# Reshaping a Nanobody Interface, One Mutation at a Time

The surface covered by this binder is a patch of helix faces bordered by loops, with nonpolar ground in the middle and charged or polar groups around it. It belongs to a Peptidase M15A C-terminal domain-containing protein, and the binder is a nanobody, a single antibody domain. The structures were modelled, and each outcome was a predicted change in binding that nobody had measured.

Target sequence: MQVTKHFKLSEFACKDGTQVPEKYQGNVAALCLALEHLRARLGSPVVIISGYRTKEYNRRVGGASKSKHLTASAADVRLSGKSPAEVSACLEELIAEGTIPQGGIGVYPSQNFTHYDVRLSKARWDG

Starting nanobody: QVQLVETGGGLVQAGGSLRLSCAASGNSFSIYAFGWFRQAPGKQRELVAAIDRNGITAYADSVKGRFTISRDNTKGSVYLQMNSLKPEDTAVYYCAAFSYTTGTGGFAYWGRGTQVTVSS

The two are predicted to dock like this:
């Protein structure tokens, strides 16, 4: 299913092969709407490194027990030609403008991705 | 809190058009993104269209080019214009809201739904 202009639901499937459950497809829609703004602002395609995670997969990859990936409310993303710090800075600007929801932002320079989630409360970390 | 009431459903022949309306009351309309979801008998509920605070839209592939979501921030209403209707569009249509400022994320507020039936 194409959720928004540039994002399909399948891009958010768990890496163990599990598709996003129906109950979380609305969360994916909220993510995709936000990620369209990120894509437009930075002018680069957004690659979804990780979206929805099953509990089993999340444990296997060392994810937090209350990870927002467990409800498909988070995405780890990479933009070609942009550092994780540049992606993070853009997300911060979009949040400050009210263009996208407040949430968690994690910067993972060594793994070359940025985490964003729509938890509605501010959370920031370095990976 | 926001309350959502859908209207505009009904019976229509294939190829016809309907316009669904969703009246939102309660908290400030501007703090929400909105979506239309549908559920056919025996099937899972699916996203049809969504619109954020800034007017960026999302559509399911099955409705792209035929359906248009819009919002009227002055009236506090969300609309779904449905053109070129097909029997496969038959479902209960739900309006839903995502708060940018309250709740735990996701589309947490739902209307009761309005039936759309497309006859061949």
């Amino acid at each position: 299913m194409q959720v928004t202009k540039h994002f399909k639901l399948s891009e958010f499937a768990c890496k163990d092969g599990t598709q996003v459950p129906e109950k979380y497809q609305g969360n994916v829609a909220a993510l995709c709407l936000a990620l369209e703004h990120l894509r437009a602002r930075l002018g680069s395609p957004v690659v979804i490194i990780s979206g929805y995670r099953t509990k089993e997969y999340n444990r296997r990859v060392g994810g937090a027990s209350k990870s927002k990936h467990l409800t498909a409310s988070a995405a780890d993303v990479r933009l070609s030609g942009k550092s994780p710090a540049e992606v993070s800075a853009c997300l911060e600007e979009l949040i400050a403008e009210g263009t996208i929801p407040q949430g968690g932002i994690g910067v993972y320079p060594s793994q070359n991705f940025t985490h964003y989630d729509v938890r509605l409360s501010k959370a920031r970390w370095d990976g | 809190q926001v309350q959502l009431v859908e209207t505009g459903g009904g019976l229509v022949q294939a190829g016809g058009s309907l316009r669904l309306s969703c009246a939102a009351s309660g908290n400030s309309f501007s703090i929400y993104a909105f979506g239309w979801f549908r559920q056919a008998p025996g099937k899972q509920r699916e996203l049809v269209a969504a619109i954020d605070r800034n007017g960026i839209t999302a559509y399911a592939d099955s409705v792209k080019g035929r359906f248009t979501i819009s919002r009227d921030n002055t009236k506090g209403s969300v609309y779904l214009q449905m053109n070129s209707l097909k029997p496969e569009d038959t479902a209960v249509y739900y309006c839903a809201a995502f708060s940018y400022t309250t709740g735990t994320g996701g589309f947490a507020y739902w209307g009761r739904g309005t039936q759309v039936t497309v006859s061949s």

Residues are numbered sequentially along each chain. In the starting model, the binder's CDR2 loop lay near target residues L33, E36 and H37 and the loop around G98 and T99. Its CDR3 loop supplied F98, Y100 and F107, which met A30, I100, P101, V118, L120 and G26. Framework residues F37 and R45 touched G26 and E22, while Y59 and D61 held the target's first residues through hydrogen bonds. Each variant below was compared with the incumbent, the best design up to that point.

## 1. Y100F

The model said that Y100F would greatly weaken the interface with the target, so the incumbent stayed. Y100, in CDR3, had packed against the target's I100 and P101. Phenylalanine keeps the aromatic ring but drops the hydroxyl, so that polar group probably mattered, although the contacts did not show how. The variant's own placement was too uncertain to read.

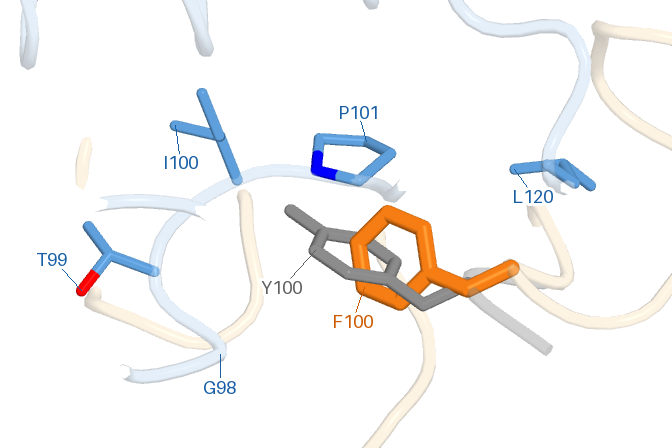
Y100F in close-up, with the old side chain gray, the new one orange, and target residues G98, T99, I100, P101 and L120 blue. Dashes in these pictures mark polar contacts in a single prediction; a bond that most other predictions lack is treated as absent in the text.

## 2. D52K

D52K in the binder was likely a far poorer binder than the incumbent, which was kept. In CDR2, D52 had packed on the target's L33 and hydrogen-bonded to H37. Lysine is longer and reverses the charge, which probably spoiled the pairing with H37. No reliable arrangement emerged for the new side chain.

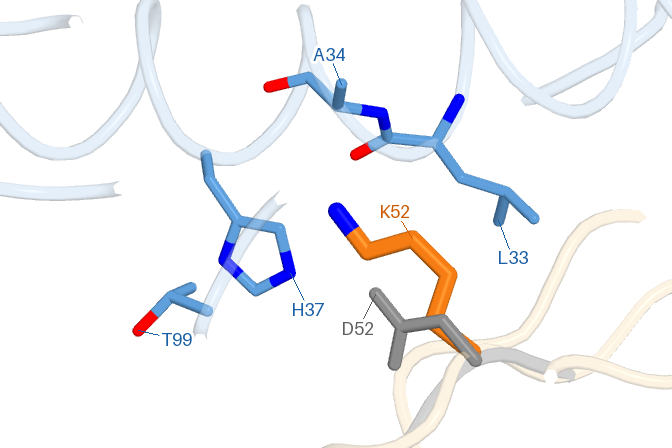
D52K laid onto the earlier design's pose, with target residues L33, A34, H37 and T99.

## 3. A58F

A58F seemed to diminish predicted affinity sharply, and the incumbent was retained. A58, at the end of CDR2, had packed its small side chain against the target's T4. Phenylalanine is much larger, and the likely problem was a lack of room for it. The model could not place this variant with confidence.

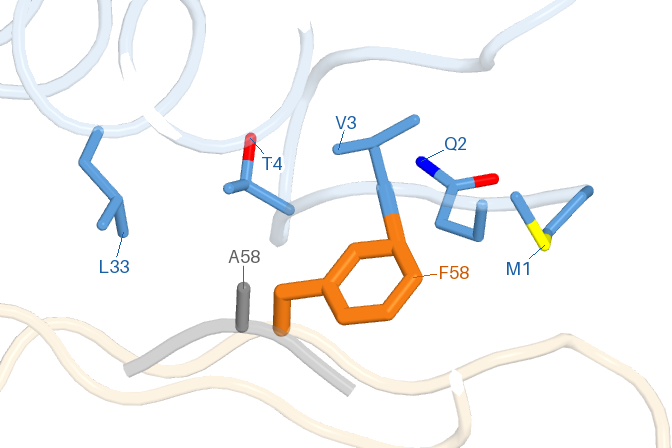
A58F in close-up, with target residues M1, Q2, V3, T4 and L33.

## 4. S99N

By the model's estimate, S99N rendered the binder less sticky toward the target, so the incumbent did not change. S99 sits in CDR3 and had only a marginal contact with the target's L120. Asparagine had the same marginal contact, so nothing at the interface explained the loss.

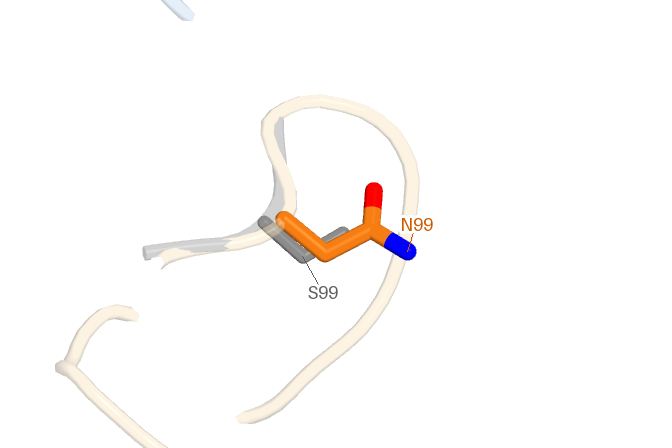
S99N in close-up, where no target residue is close enough to be drawn.

## 5. R53S

The model said that R53S would greatly weaken the interface with the target, and the mutation was not carried forward. From CDR2, the side chain of R53 had hydrogen-bonded to the backbone of the target's G98. Serine is polar too, but much shorter, so it probably could not reach that partner. Its predicted position was not dependable.

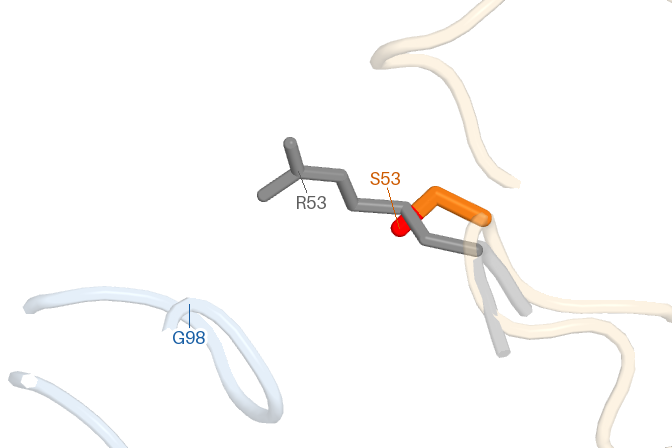
R53S in close-up, with target residue G98.

## 6. F98K

F98K in the binder was likely a far poorer binder than the incumbent, which stayed in place. F98, in CDR3, had packed against four target residues: A30, P101, V118 and L120. All four are nonpolar, so a charged lysine was probably a poor substitute for an aromatic ring there. The model offered no trustworthy pose for the replacement.

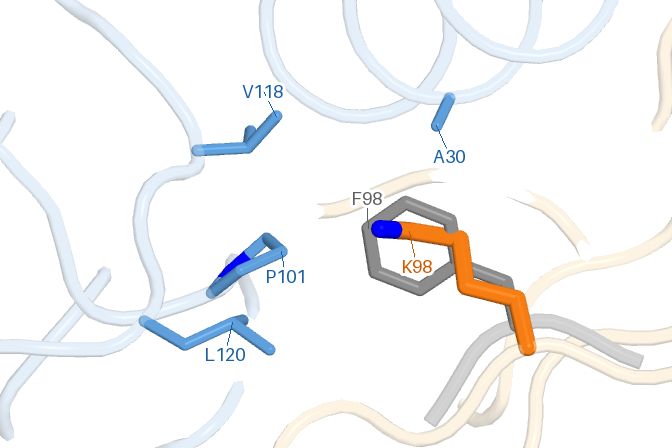
F98K in close-up, with target residues A30, P101, V118 and L120.

## 7. A50G

A50G seemed to diminish predicted affinity sharply, leaving the incumbent as it was. A50, in CDR2, had made only a slight contact with the target's L33. Glycine removes a single methyl group but also makes the backbone more flexible, which may have disturbed the loop. That is a tentative reading, since the variant had no confident placement.

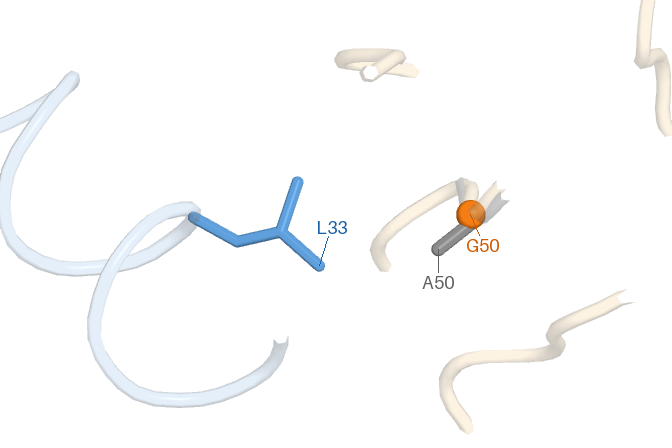
A50G laid onto the earlier design's pose, with target residue L33.

## 8. G105T

By the model's estimate, G105T rendered the binder no more or less sticky toward the target, and the incumbent was kept. G105, in CDR3, had lain at the margin of the target's N27, V118 and L120. Threonine packed on V118, but this added contact brought no clear predicted benefit.

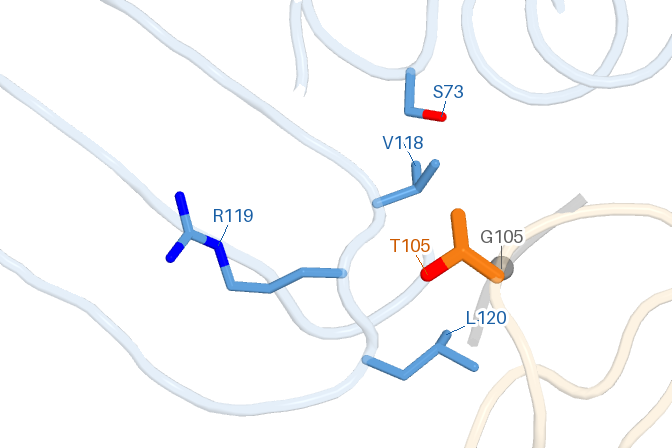
G105T in close-up, with target residues S73, V118, R119 and L120.

## 9. N54R

The model said that N54R would greatly strengthen the interface with the target, and this variant became the new incumbent. N54, in CDR2, had packed on the target's H37 and T99. Arginine kept both contacts and added hydrogen bonds to T99 and to the backbone of E97. Its longer, positively charged side chain probably helped by reaching these extra polar partners.

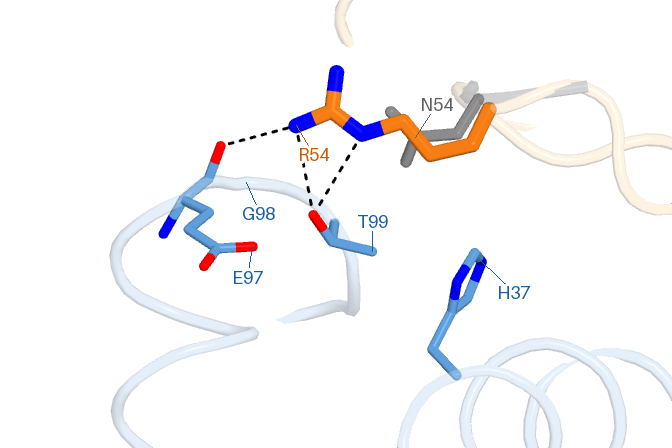
N54R in close-up, with target residues H37, E97, G98 and T99.

## 10. Y100F

Y100F, now tried alongside R54, was likely a far poorer binder than the incumbent, which was kept. The CDR3 tyrosine still packed on the target's I100 and P101 before the change. Phenylalanine again left the model without a confident pose. The repeat supports the inference that the ring alone is not enough here, though the hydroxyl's role remained unseen.

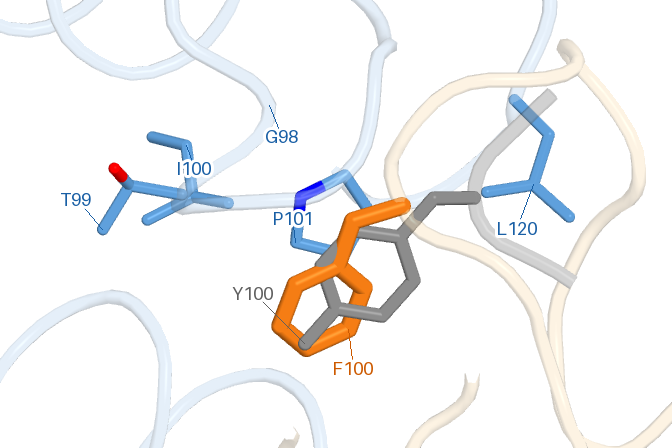
Y100F beside the newer CDR2 sequence, with target residues G98, T99, I100, P101 and L120.

## 11. G105D

G105D seemed to diminish predicted affinity, so glycine remained in the incumbent. At this CDR3 position, glycine had grazed the target's V118, R119 and L120. Aspartate formed a salt bridge with the target's K68, and the binder's D61 gained packing on Q2. Those gains run against the predicted loss, and the contacts did not resolve the conflict.

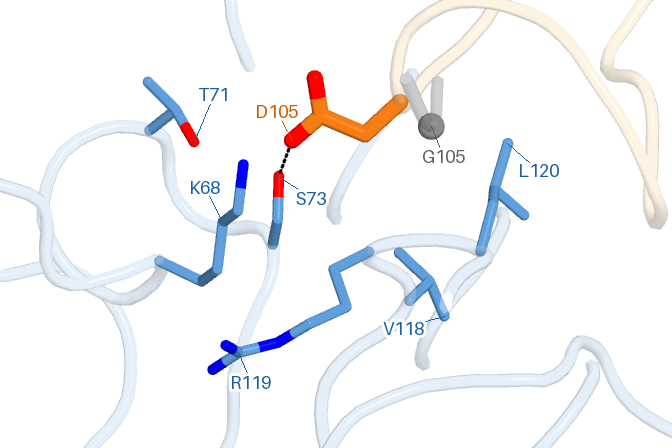
G105D in close-up, with target residues K68, T71, S73, V118, R119 and L120.

## 12. G105L

By the model's estimate, G105L rendered the binder far less sticky toward the target, and the incumbent stood. Leucine replaced the marginal contacts of the CDR3 glycine with packing on the target's V118, while the binder's D61 again gained packing on Q2. More nonpolar contact did not mean better predicted binding, and the listed contacts did not say why.

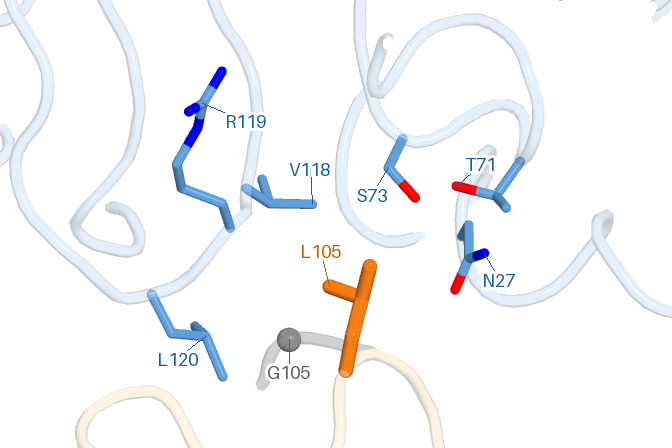
G105L in close-up, with target residues N27, T71, S73, V118, R119 and L120.

## 13. I56L

The model said that I56L would strengthen the interface with the target, and the variant was carried forward as the incumbent. In CDR2, isoleucine had packed on the target's L33, E36 and H37, and leucine touched the same three. Nearby, the binder's A58 gained packing on L33 while D52 lost its own. Leucine's different branching may have let the loop settle better, but the contacts show only a modest rearrangement.

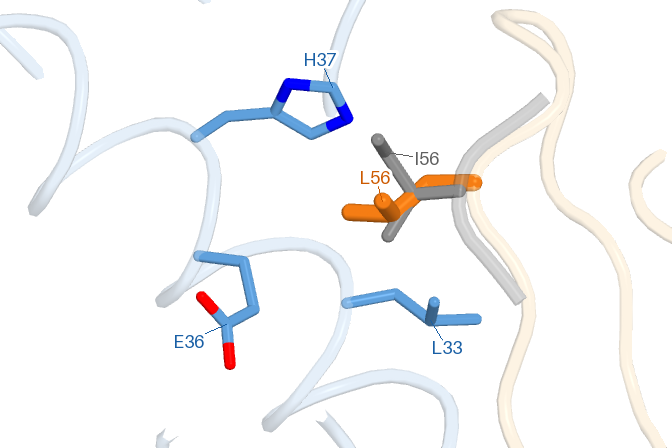
I56L in close-up, with target residues L33, E36 and H37.

## 14. F107T

F107T in the binder was likely a far poorer binder than the incumbent, which was retained. F107, late in CDR3, had packed on the target's G26. Threonine is smaller and not aromatic, so it probably could not supply the same broad nonpolar surface. The model gave no firm position for it.

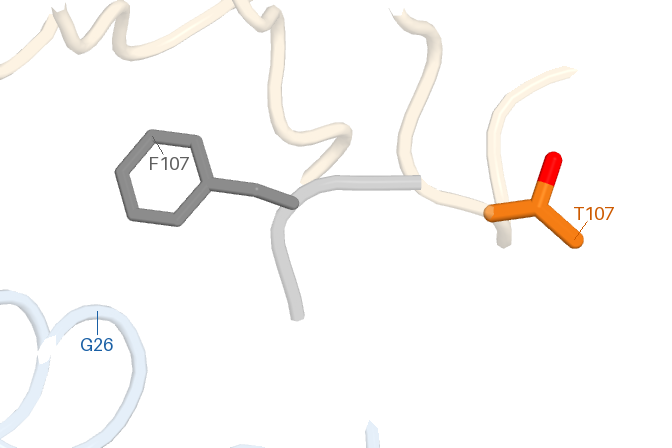
F107T laid onto the earlier design's pose, with target residue G26.

## 15. G106P

G106P seemed to enhance predicted affinity, and the variant became the incumbent. The CDR3 glycine had barely met the target's N27, whereas proline packed on N27, A30 and V118. The binder's Y100 also gained packing on G98 and a backbone-to-backbone hydrogen bond with Q102, while F98 lost its contact with V118. Proline's added nonpolar surface probably contributed.

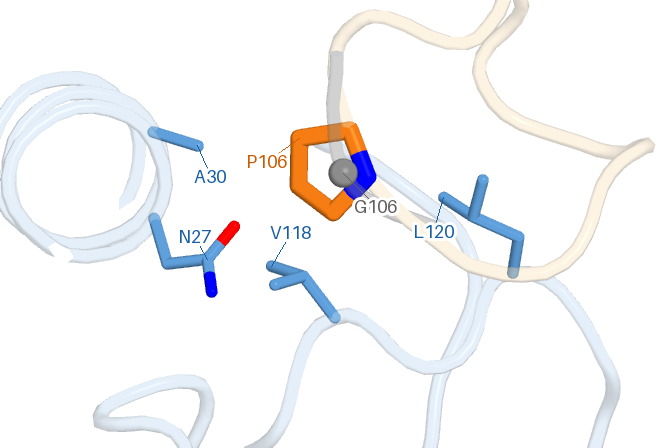
G106P in close-up, with target residues N27, A30, V118 and L120.

## 16. G55D

By the model's estimate, G55D rendered the binder no more or less sticky toward the target, and the incumbent kept its glycine. Position 55, in CDR2, had no steady target contact with either residue. That fits the neutral prediction: a new charge had no close partner to help or offend.

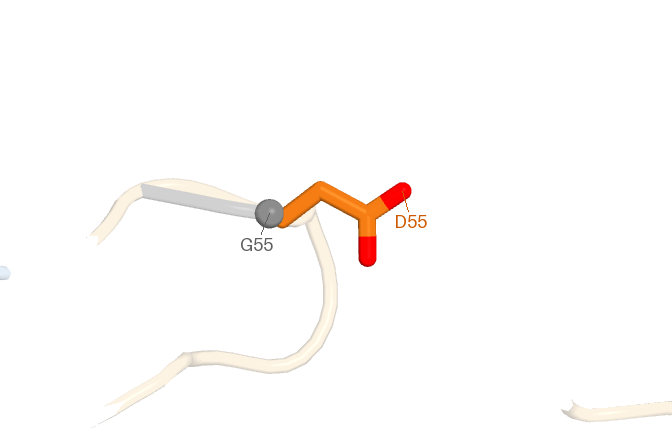
G55D in close-up, where no target residue is close enough to be drawn.

## 17. L56T

The model said that L56T would leave the interface with the target about as strong as before, so leucine stayed in the incumbent. This CDR2 leucine had packed on the target's L33, E36 and H37. Threonine kept packing on L33 and hydrogen-bonded to H37, but lost the contact with E36. The new polar contact probably offset the lost packing.

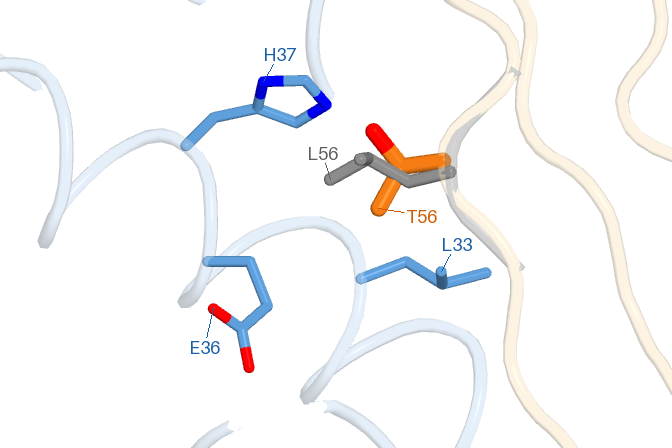
L56T in close-up, with target residues L33, E36 and H37.

## The final design

The best design overall was the incumbent left by G106P, carrying N54R, I56L and G106P together. It was predicted to bind far better than the starting nanobody, and its modelled interface was confident.

Final nanobody: QVQLVETGGGLVQAGGSLRLSCAASGNSFSIYAFGWFRQAPGKQRELVAAIDRRGLTAYADSVKGRFTISRDNTKGSVYLQMNSLKPEDTAVYYCAAFSYTTGTGPFAYWGRGTQVTVSS

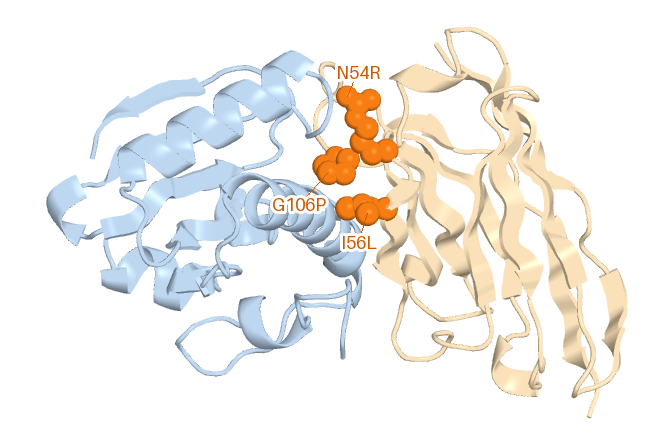
The whole final complex, with the target pale blue, the binder pale orange, and the side chains that differ from the start shown as orange spheres.

## What this target wants from a binder

The predictions favor a CDR2 loop that offers polar groups to the target's H37 and the E97 to T99 stretch. Aspartate at binder position 52 and arginine at 53 and 54 fill those roles in the final model. Avoid lysine at 52 and serine at 53. At 56, leucine was favored over isoleucine, with threonine about equal to leucine, so the site appears to accept either packing alone or packing with a hydrogen bond. Keep alanine at 50 and 58, since glycine at the first and phenylalanine at the second were both predicted to be costly.

In CDR3, the predictions favor aromatic side chains against the target's nonpolar patches: phenylalanine at 98 and 107, and tyrosine at 100. Lysine at 98, threonine at 107 and phenylalanine at 100 are best avoided. Proline at 106 is favored for its reach to N27, A30 and V118. Glycine is the safest choice at 105: threonine was neutral in the starting background, but aspartate and leucine fared worse later, despite making new contacts. Serine at 99 was favored over asparagine for reasons the model left unclear.

Position 55 seems free to vary between glycine and aspartate. One untested concern is the binder's E46, which lies close to the target's E22 with the same negative charge. The wider lesson is that a new contact is only a clue: arginine at 54 and proline at 106 gained contacts and improved the prediction, while changes at 105 gained contacts and did not.